# Editing a nanobody against a VapC45 PIN-like domain

The site on this VapC45 PIN-like domain-containing protein from Flavobacteriaceae mixes aromatic and aliphatic surface with many charged side chains. A binder has to cover the nonpolar patches while accommodating the polar groups between them. The binder here is a 117-residue nanobody. None of these designs has been made or assayed, and all structures and binding effects are predictions.

Target sequence: MMKIYIDSNYPRPVLKILEDVHNLQKQKKYEIERWEDNEINENDLKDSIFLVVDFQKKGISIPIIKQSEEGYKTIVCRVMDEKIDRFEFAMTVLRVWPHIIEKSDSKDKLFSFNYGGKKLRGVKIKNE

Starting nanobody: QVQLQESGGGLVQPGGSLRLSCAASGSDIRLHAVGWYRQAPGKQREPVAISSNLGDTDYAEPVKGRFTISRDNAQNKVYLQMNSLKPEDTAVYYCWLNGYTPEGDSWGQGTQVTVSS

Backbone model:
Amino acid sequence: MMKIYIDSNYPRPVLKILEDVHNLQKQKKYEIERWEDNEINENDLKDSIFLVVDFQKKGISIPIIKQSEEGYKTIVCRVMDEKIDRFEFAMTVLRVWPHIIEKSDSKDKLFSFNYGGKKLRGVKIKNE
Amino acid sequence: QVQLQESGGGLVQPGGSLRLSCAASGSDIRLHAVGWYRQAPGKQREPVAISSNLGDTDYAEPVKGRFTISRDNAQNKVYLQMNSLKPEDTAVYYCWLNGYTPEGDSWGQGTQVTVSS
Repeated sequence: MMKIYIDSNYPRPVLKILEDVHNLQKQKKYEIERWEDNEINENDLKDSIFLVVDFQKKGISIPIIKQSEEGYKTIVCRVMDEKIDRFEFAMTVLRVWPHIIEKSDSKDKLFSFNYGGKKLRGVKIKNE
Repeated sequence: QVQLQESGGGLVQPGGSLRLSCAASGSDIRLHAVGWYRQAPGKQREPVAISSNLGDTDYAEPVKGRFTISRDNAQNKVYLQMNSLKPEDTAVYYCWLNGYTPEGDSWGQGTQVTVSS
């Protein structure tokens, strides 16, 4: 079963909804967890998807960019709003979820979507 | 570079209280999930309390109802109020700030809490 690691800003009910709804389908199964909950085998991290939240309003945070350059497939929910509704947050992730799964086999390592949005986009990293 | 500095640990009798403080620099805690872990002698480090940016808090079962995590965003600080302390709470307590991988997490140096008669 493939693993999706989700950062601690995602509420546990959202993780559970994603896992349960996804795994009812006739498709590849995922285990969705936060990395603080279990001892992590570092050899498995490169085969995993990292679903993270970025609250930085100007561009994607440099640490997120760097981890994608190190080969960690990273999907970023960008939060531009001052106030977050948990229902809308859950709806956003569920709405984008099929696109996230489509990109699981992509060679690209960094994708983003906006809180309140419905599109997942590849992120081009400008080399200096 | 994120730096985390804990304070407030010490020796306390069973049933007592302590308040741990963590001062963060190098990043705005509003951008991160933050929390507290602890490590008792001979045990693995374990999460105690986590505060997400979305307002959720998550507590380990042994501390529910006794410990409270809070933030002071203006001072860039995180707190852990520990009430009704038990000998089982004896550990080094670490402030933690979420990275985007396990390797990217930030940790304080730890502060010792000892609960003993």

Numbering is sequential along each chain and follows no antibody scheme. All edits are in the nanobody. At the start, its CDR3 lies across target W35, F50, I64 and Y72, while CDR2 meets target N9, F55 and R86. The starting design is the first lead, and each mutant is built on and compared with the current lead.

## 1. T101I/E103G

According to the prediction, T101I/E103G makes the binder worse at holding the target. In the current lead, T101 rests against target F50, Q67 and Y72, and E103 hydrogen-bonds to target Y72. The mutant cannot be placed reliably, so neither CDR3 edit can be singled out.

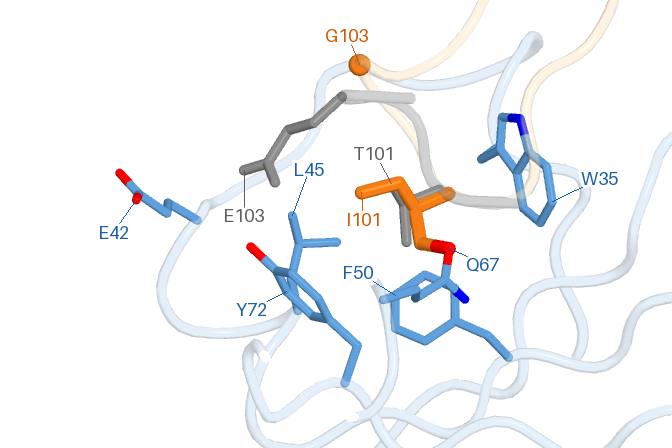
T101I/E103G with target F50, Q67, Y72 and E42; in the close-ups, old side chains are gray, new ones orange and target residues blue. Each close-up shows one of several predicted models, with close polar atoms joined by dashes; a bond that most other predictions lack is treated as absent in the text.

## 2. N53A/E103I

Relative to the current lead, N53A/E103I makes the predicted interaction much stronger. In CDR2, A53 keeps the backbone hydrogen bond to target N9 and the contact with target F55. I103 gives up the bond to target Y72, but removes a negative charge beside target E42 and leans on target L45. That exchange plausibly helps, although the edits are not separated. Both are carried forward.

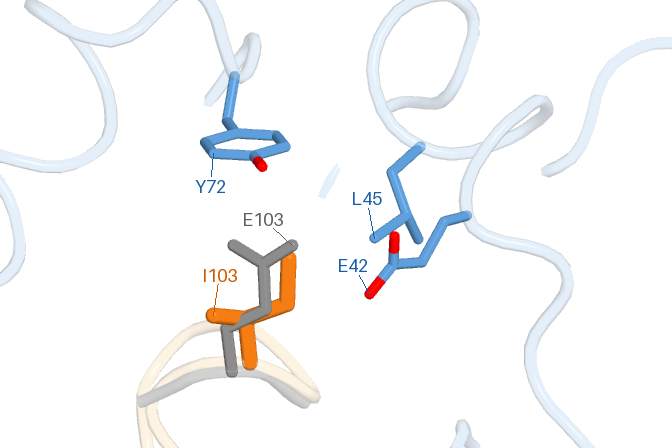
E103I with target E42, L45 and Y72.

## 3. A53V/Y100R

In the model, A53V/Y100R binds far less strongly than the current lead. Y100 covers target V52, P63 and I64, a nonpolar patch that probably suits arginine poorly, and valine adds bulk near target F55. No dependable binding geometry emerges to test either explanation.

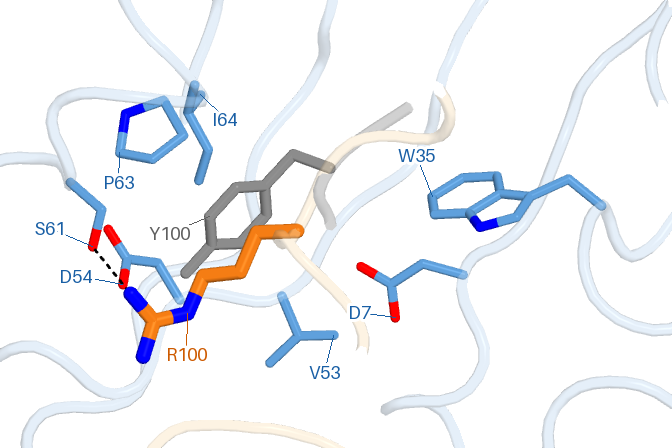
Y100R with target W35, P63 and I64.

## 4. P102N/D105T

P102N/D105T is predicted to weaken the binder's hold. P102 nestles among target W35, I40, L45 and F50, of which N102 retains only I40. T105 merely grazes target W35, to which D105 hydrogen-bonds. Either loss could outweigh the contacts gained elsewhere.

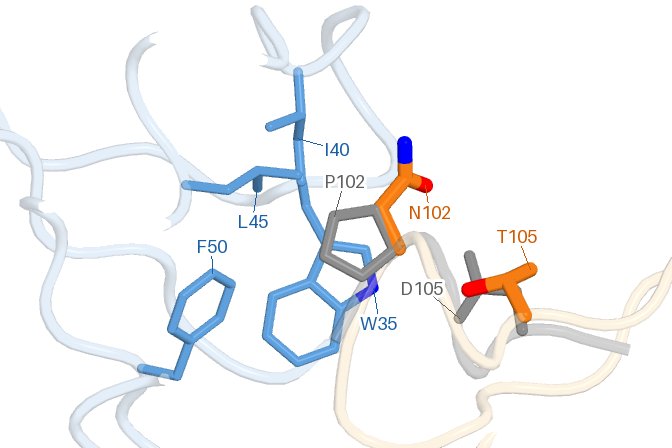
P102N/D105T with target W35, I40, L45 and F50.

## 5. N98Q

N98Q makes the computed interaction much stronger than the current lead's. In CDR3, N98 only brushes target D7 and W35. Q98 lies against both and hydrogen-bonds to target D7 and to the side chain and backbone of target S8. One extra methylene apparently brings the amide within reach. The gain comes even though binder D58 loses its salt bridges to target R12 and R34. The edit is carried forward.

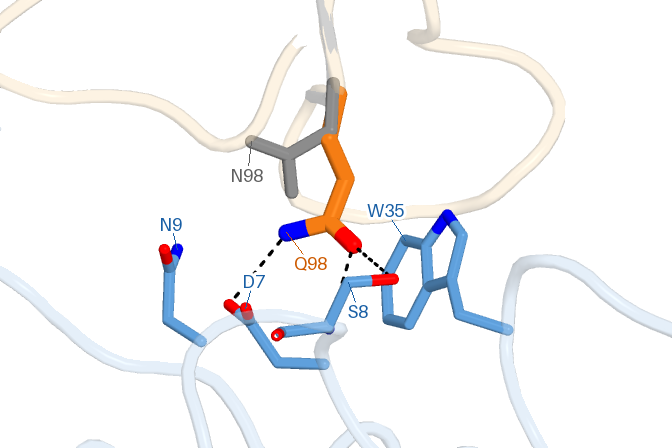
N98Q with target D7, S8, N9 and W35.

## 6. L31I/P102E

The L31I/P102E mutant is expected to bind far less strongly than the current lead. L31, in CDR1, touches target F55, and P102 sits among target Y5, W35, I40 and F50. A carboxylate probably fits those nonpolar surroundings badly, but the mutant's placement is too uncertain to confirm this.

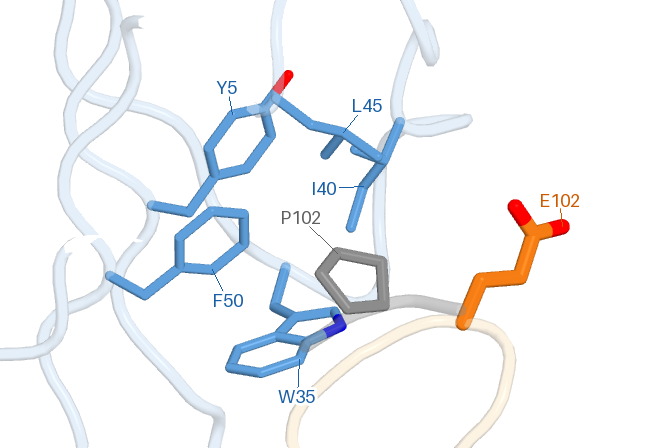
P102E with target Y5, W35, I40 and F50.

## 7. Y100M/D105W

According to the prediction, Y100M/D105W makes the binder much worse at holding the target. M100 touches target S61 and I64, but loses tyrosine's contacts with target V52 and P63 and the backbone bond to target Q67. W105 lies against target W35 and N38 without the aspartate's hydrogen bond. The flexible methionine may cover its patch less well than a ring does.

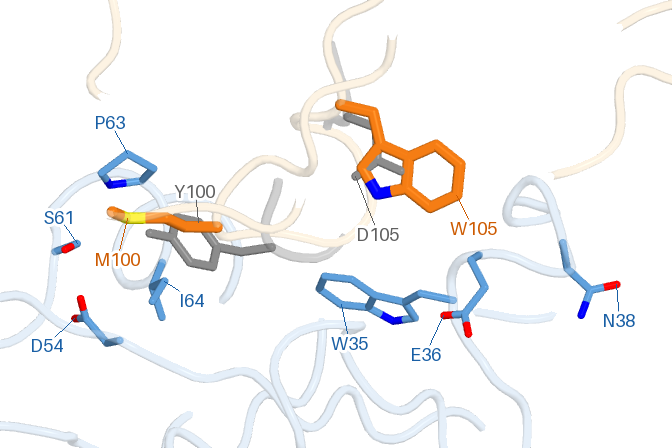
Y100M/D105W with target W35, N38, S61, P63 and I64.

## 8. L31Y/T101E

Relative to the current lead, L31Y/T101E makes the modelled interaction much weaker. Y31 still meets target F55. E101 keeps target F50 and Y72, adds target W35 and L45, and takes over from binder Y100 the backbone bond to target Q67. Binder P102, however, leaves target Y5 and W35. Crowding a charge into this nonpolar area may cost more than the new contacts return.

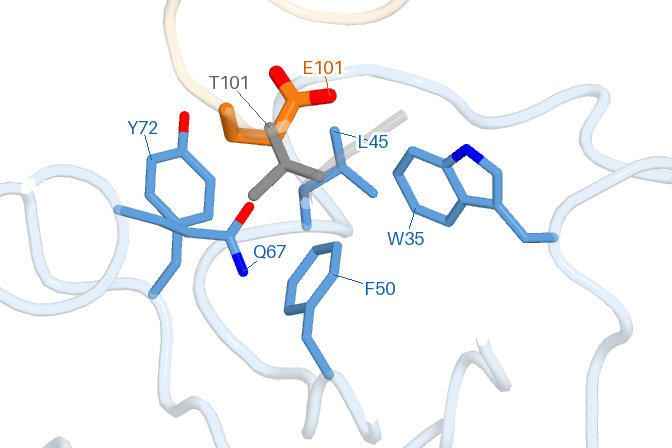
T101E with target W35, L45, F50, Q67 and Y72.

## 9. T101N/I103E

T101N/I103E appears in the model to bind far less strongly than the current lead. E103 trades isoleucine's contacts with target E42 and L45 for a salt bridge to target K66. N101 stays against target F50 and Y72, but the backbone bond to target Q67 again moves from position 100 to 101, and binder P102 again leaves target W35. The salt bridge does not seem to compensate for the shifted loop.

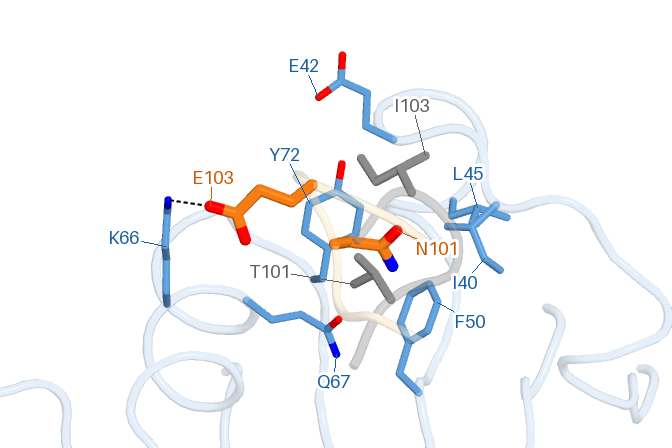
T101N/I103E with target E42, L45, F50, K66, Q67 and Y72.

## 10. G99A/G104S

G99A/G104S is predicted to improve the binder's hold. Position 99 only skims target W35 before and after, and position 104 makes no lasting contact, so their own contacts do not explain the gain. Replacing two glycines may stiffen CDR3 in its bound shape. Elsewhere, binder Q98 settles against target S8 and binder L54 against target R86. Both edits are carried forward.

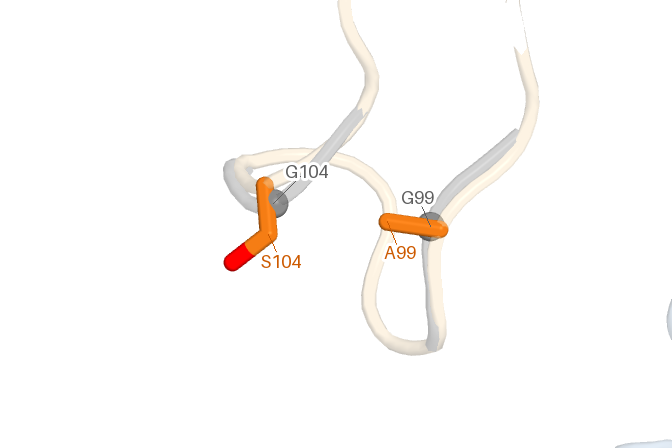
G99A/G104S, with no target residue near enough to be drawn.

## 11. Y100W/D105G

Y100W/D105G makes the predicted interaction much weaker than the current lead's. W100 keeps target P63 and I64 but loses target V52 and the backbone bond to target Q67, suggesting that the larger ring seats differently. G105 has no side chain to bond with target W35.

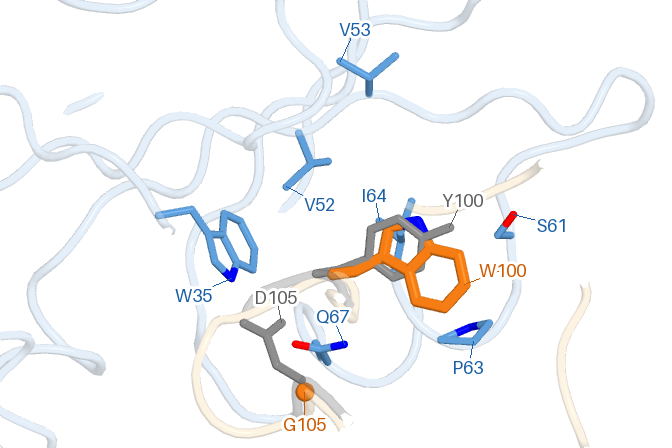
Y100W/D105G with target W35, V52, P63, I64 and Q67.

## 12. Q98T/T101I

By prediction, the Q98T/T101I mutant binds less strongly than the current lead. I101 preserves threonine's contacts with target F50, Q67 and Y72, whereas the short T98 loses the hydrogen bonds to target D7 and S8. That loss is the likelier cause, although T101I also features in the weaker first mutant.

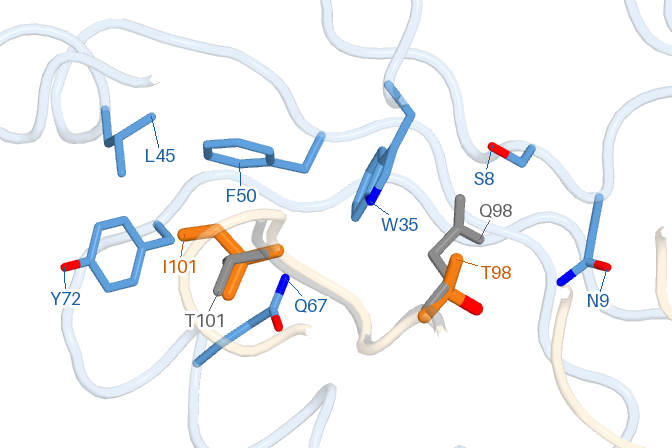
Q98T/T101I with target S8, W35, F50, Q67 and Y72.

## 13. S52D/T101R

According to the prediction, S52D/T101R greatly weakens the binder's hold. Both edits put a charge in place of a small neutral side chain, S52 against target N9 and T101 against target F50, Q67 and Y72. The modelled complex is too uncertain to show which matters.

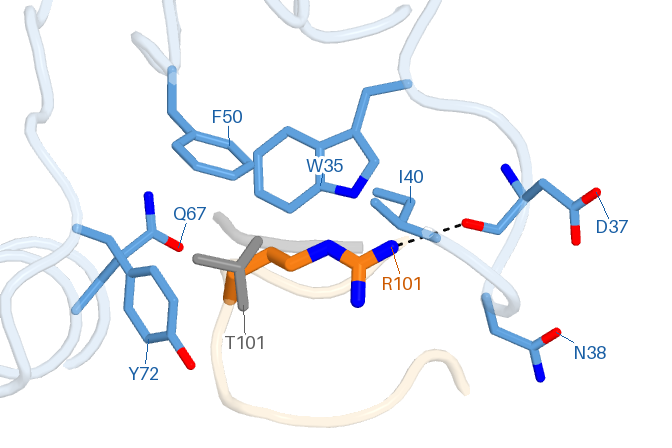
T101R with target W35, F50, Q67 and Y72.

## 14. L31F/Q98N

Relative to the current lead, L31F/Q98N makes the computed interaction much weaker. F31 makes fuller contact with target F55 than leucine does, but N98 retains only the bond to the backbone of target S8. This agrees with the isolated N98Q edit, in which the longer amide is favored.

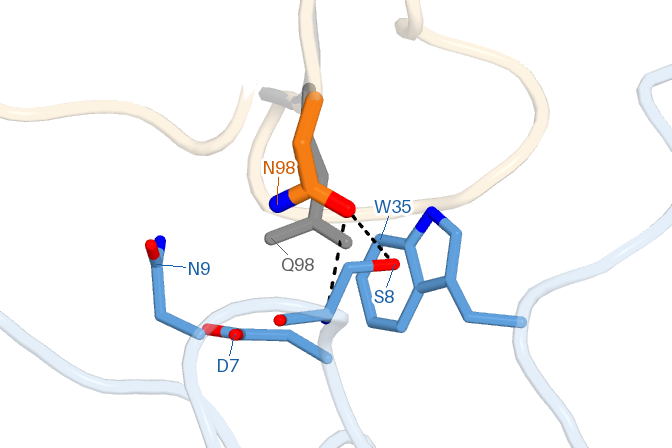
Q98N with target D7, S8, N9 and W35.

## 15. A33L/Y100F

The A33L/Y100F mutant is expected to bind far less strongly than the current lead, and yields no trustworthy placement. A33, in CDR1, lightly touches target S8 and N9, where leucine may not fit. Phenylalanine removes only the hydroxyl of Y100, whose bond to target Q67 uses the backbone, so a role for the hydroxyl remains unproven.

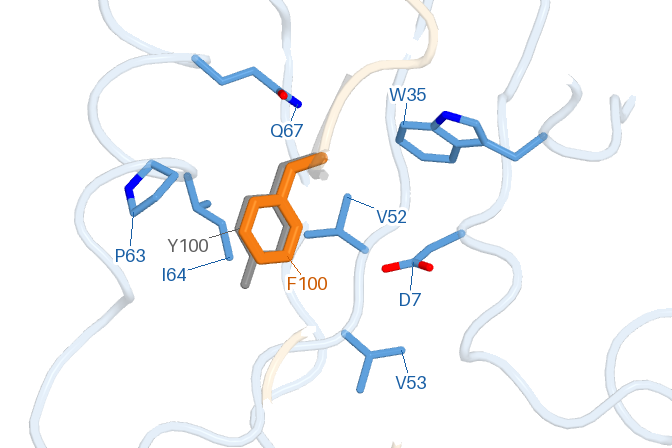
Y100F with target V52, P63, I64 and Q67.

## 16. A33V/T101R

A33V/T101R is predicted to make the binder much worse at holding the target. Valine adds bulk beside target S8 and N9, and arginine brings a long, charged chain to target F50 and Y72. Both edits resemble earlier losses, but no reliable structure is available to apportion the effect.

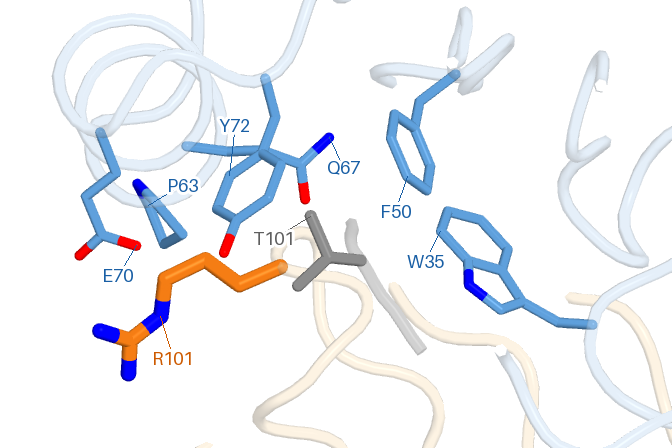
T101R with target F50, Q67, E70 and Y72.

## 17. D58Y

D58Y makes the predicted interaction neither stronger nor weaker than the current lead's. In CDR2, D58 sits near the like-charged target E36. Y58 removes that pairing, lies along target R12 and hydrogen-bonds to its backbone, while binder L54 loses contact with target R86. These changes may cancel, and the edit is not carried forward.

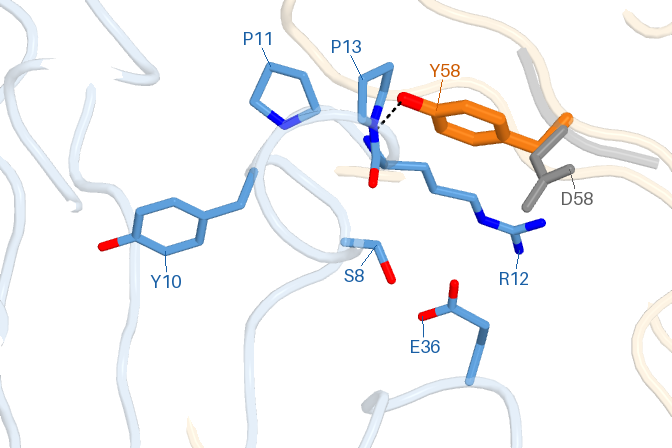
D58Y with target R12 and E36.

## What the predictions favor

The best design is mutant 10, which carries N53A/N98Q/G99A/E103I/G104S and is predicted, with a confidently modelled interface, to bind far more strongly than the start.

Final nanobody: QVQLQESGGGLVQPGGSLRLSCAASGSDIRLHAVGWYRQAPGKQREPVAISSALGDTDYAEPVKGRFTISRDNAQNKVYLQMNSLKPEDTAVYYCWLQAYTPISDSWGQGTQVTVSS

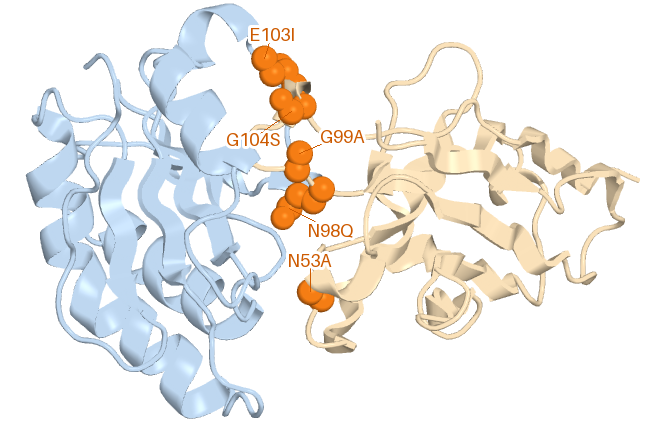
The final complex, with the target pale blue, the binder pale orange and side chains that differ from the start as orange spheres.

CDR3 carries much of the interface. The clearest predicted preference is for glutamine at 98, long enough to hydrogen-bond to target D7 and S8. Paired edits also point to tyrosine at 100 over target V52, P63 and I64, a compact neutral threonine at 101, and proline at 102 against target W35, I40 and F50. They favor a nonpolar side chain at 103 beside target L45 and a hydrogen-bond acceptor at 105 for target W35. Alanine at 99 and serine at 104 are favored together over glycines.

In CDR2, A53 and L54 meet target F55 and bond through their backbones to target N9 and R86, respectively, while D56 forms a salt bridge with target R86. Positions 54 and 56 are untested, and 58 accepts aspartate or tyrosine.

The predictions discourage charges at 100 to 103, shorter side chains at 98, and extra bulk at 33. They also disfavor rearrangements that cost binder Y100 its backbone bond to target Q67. Except at 98, these cautions rest on paired edits and remain inferences.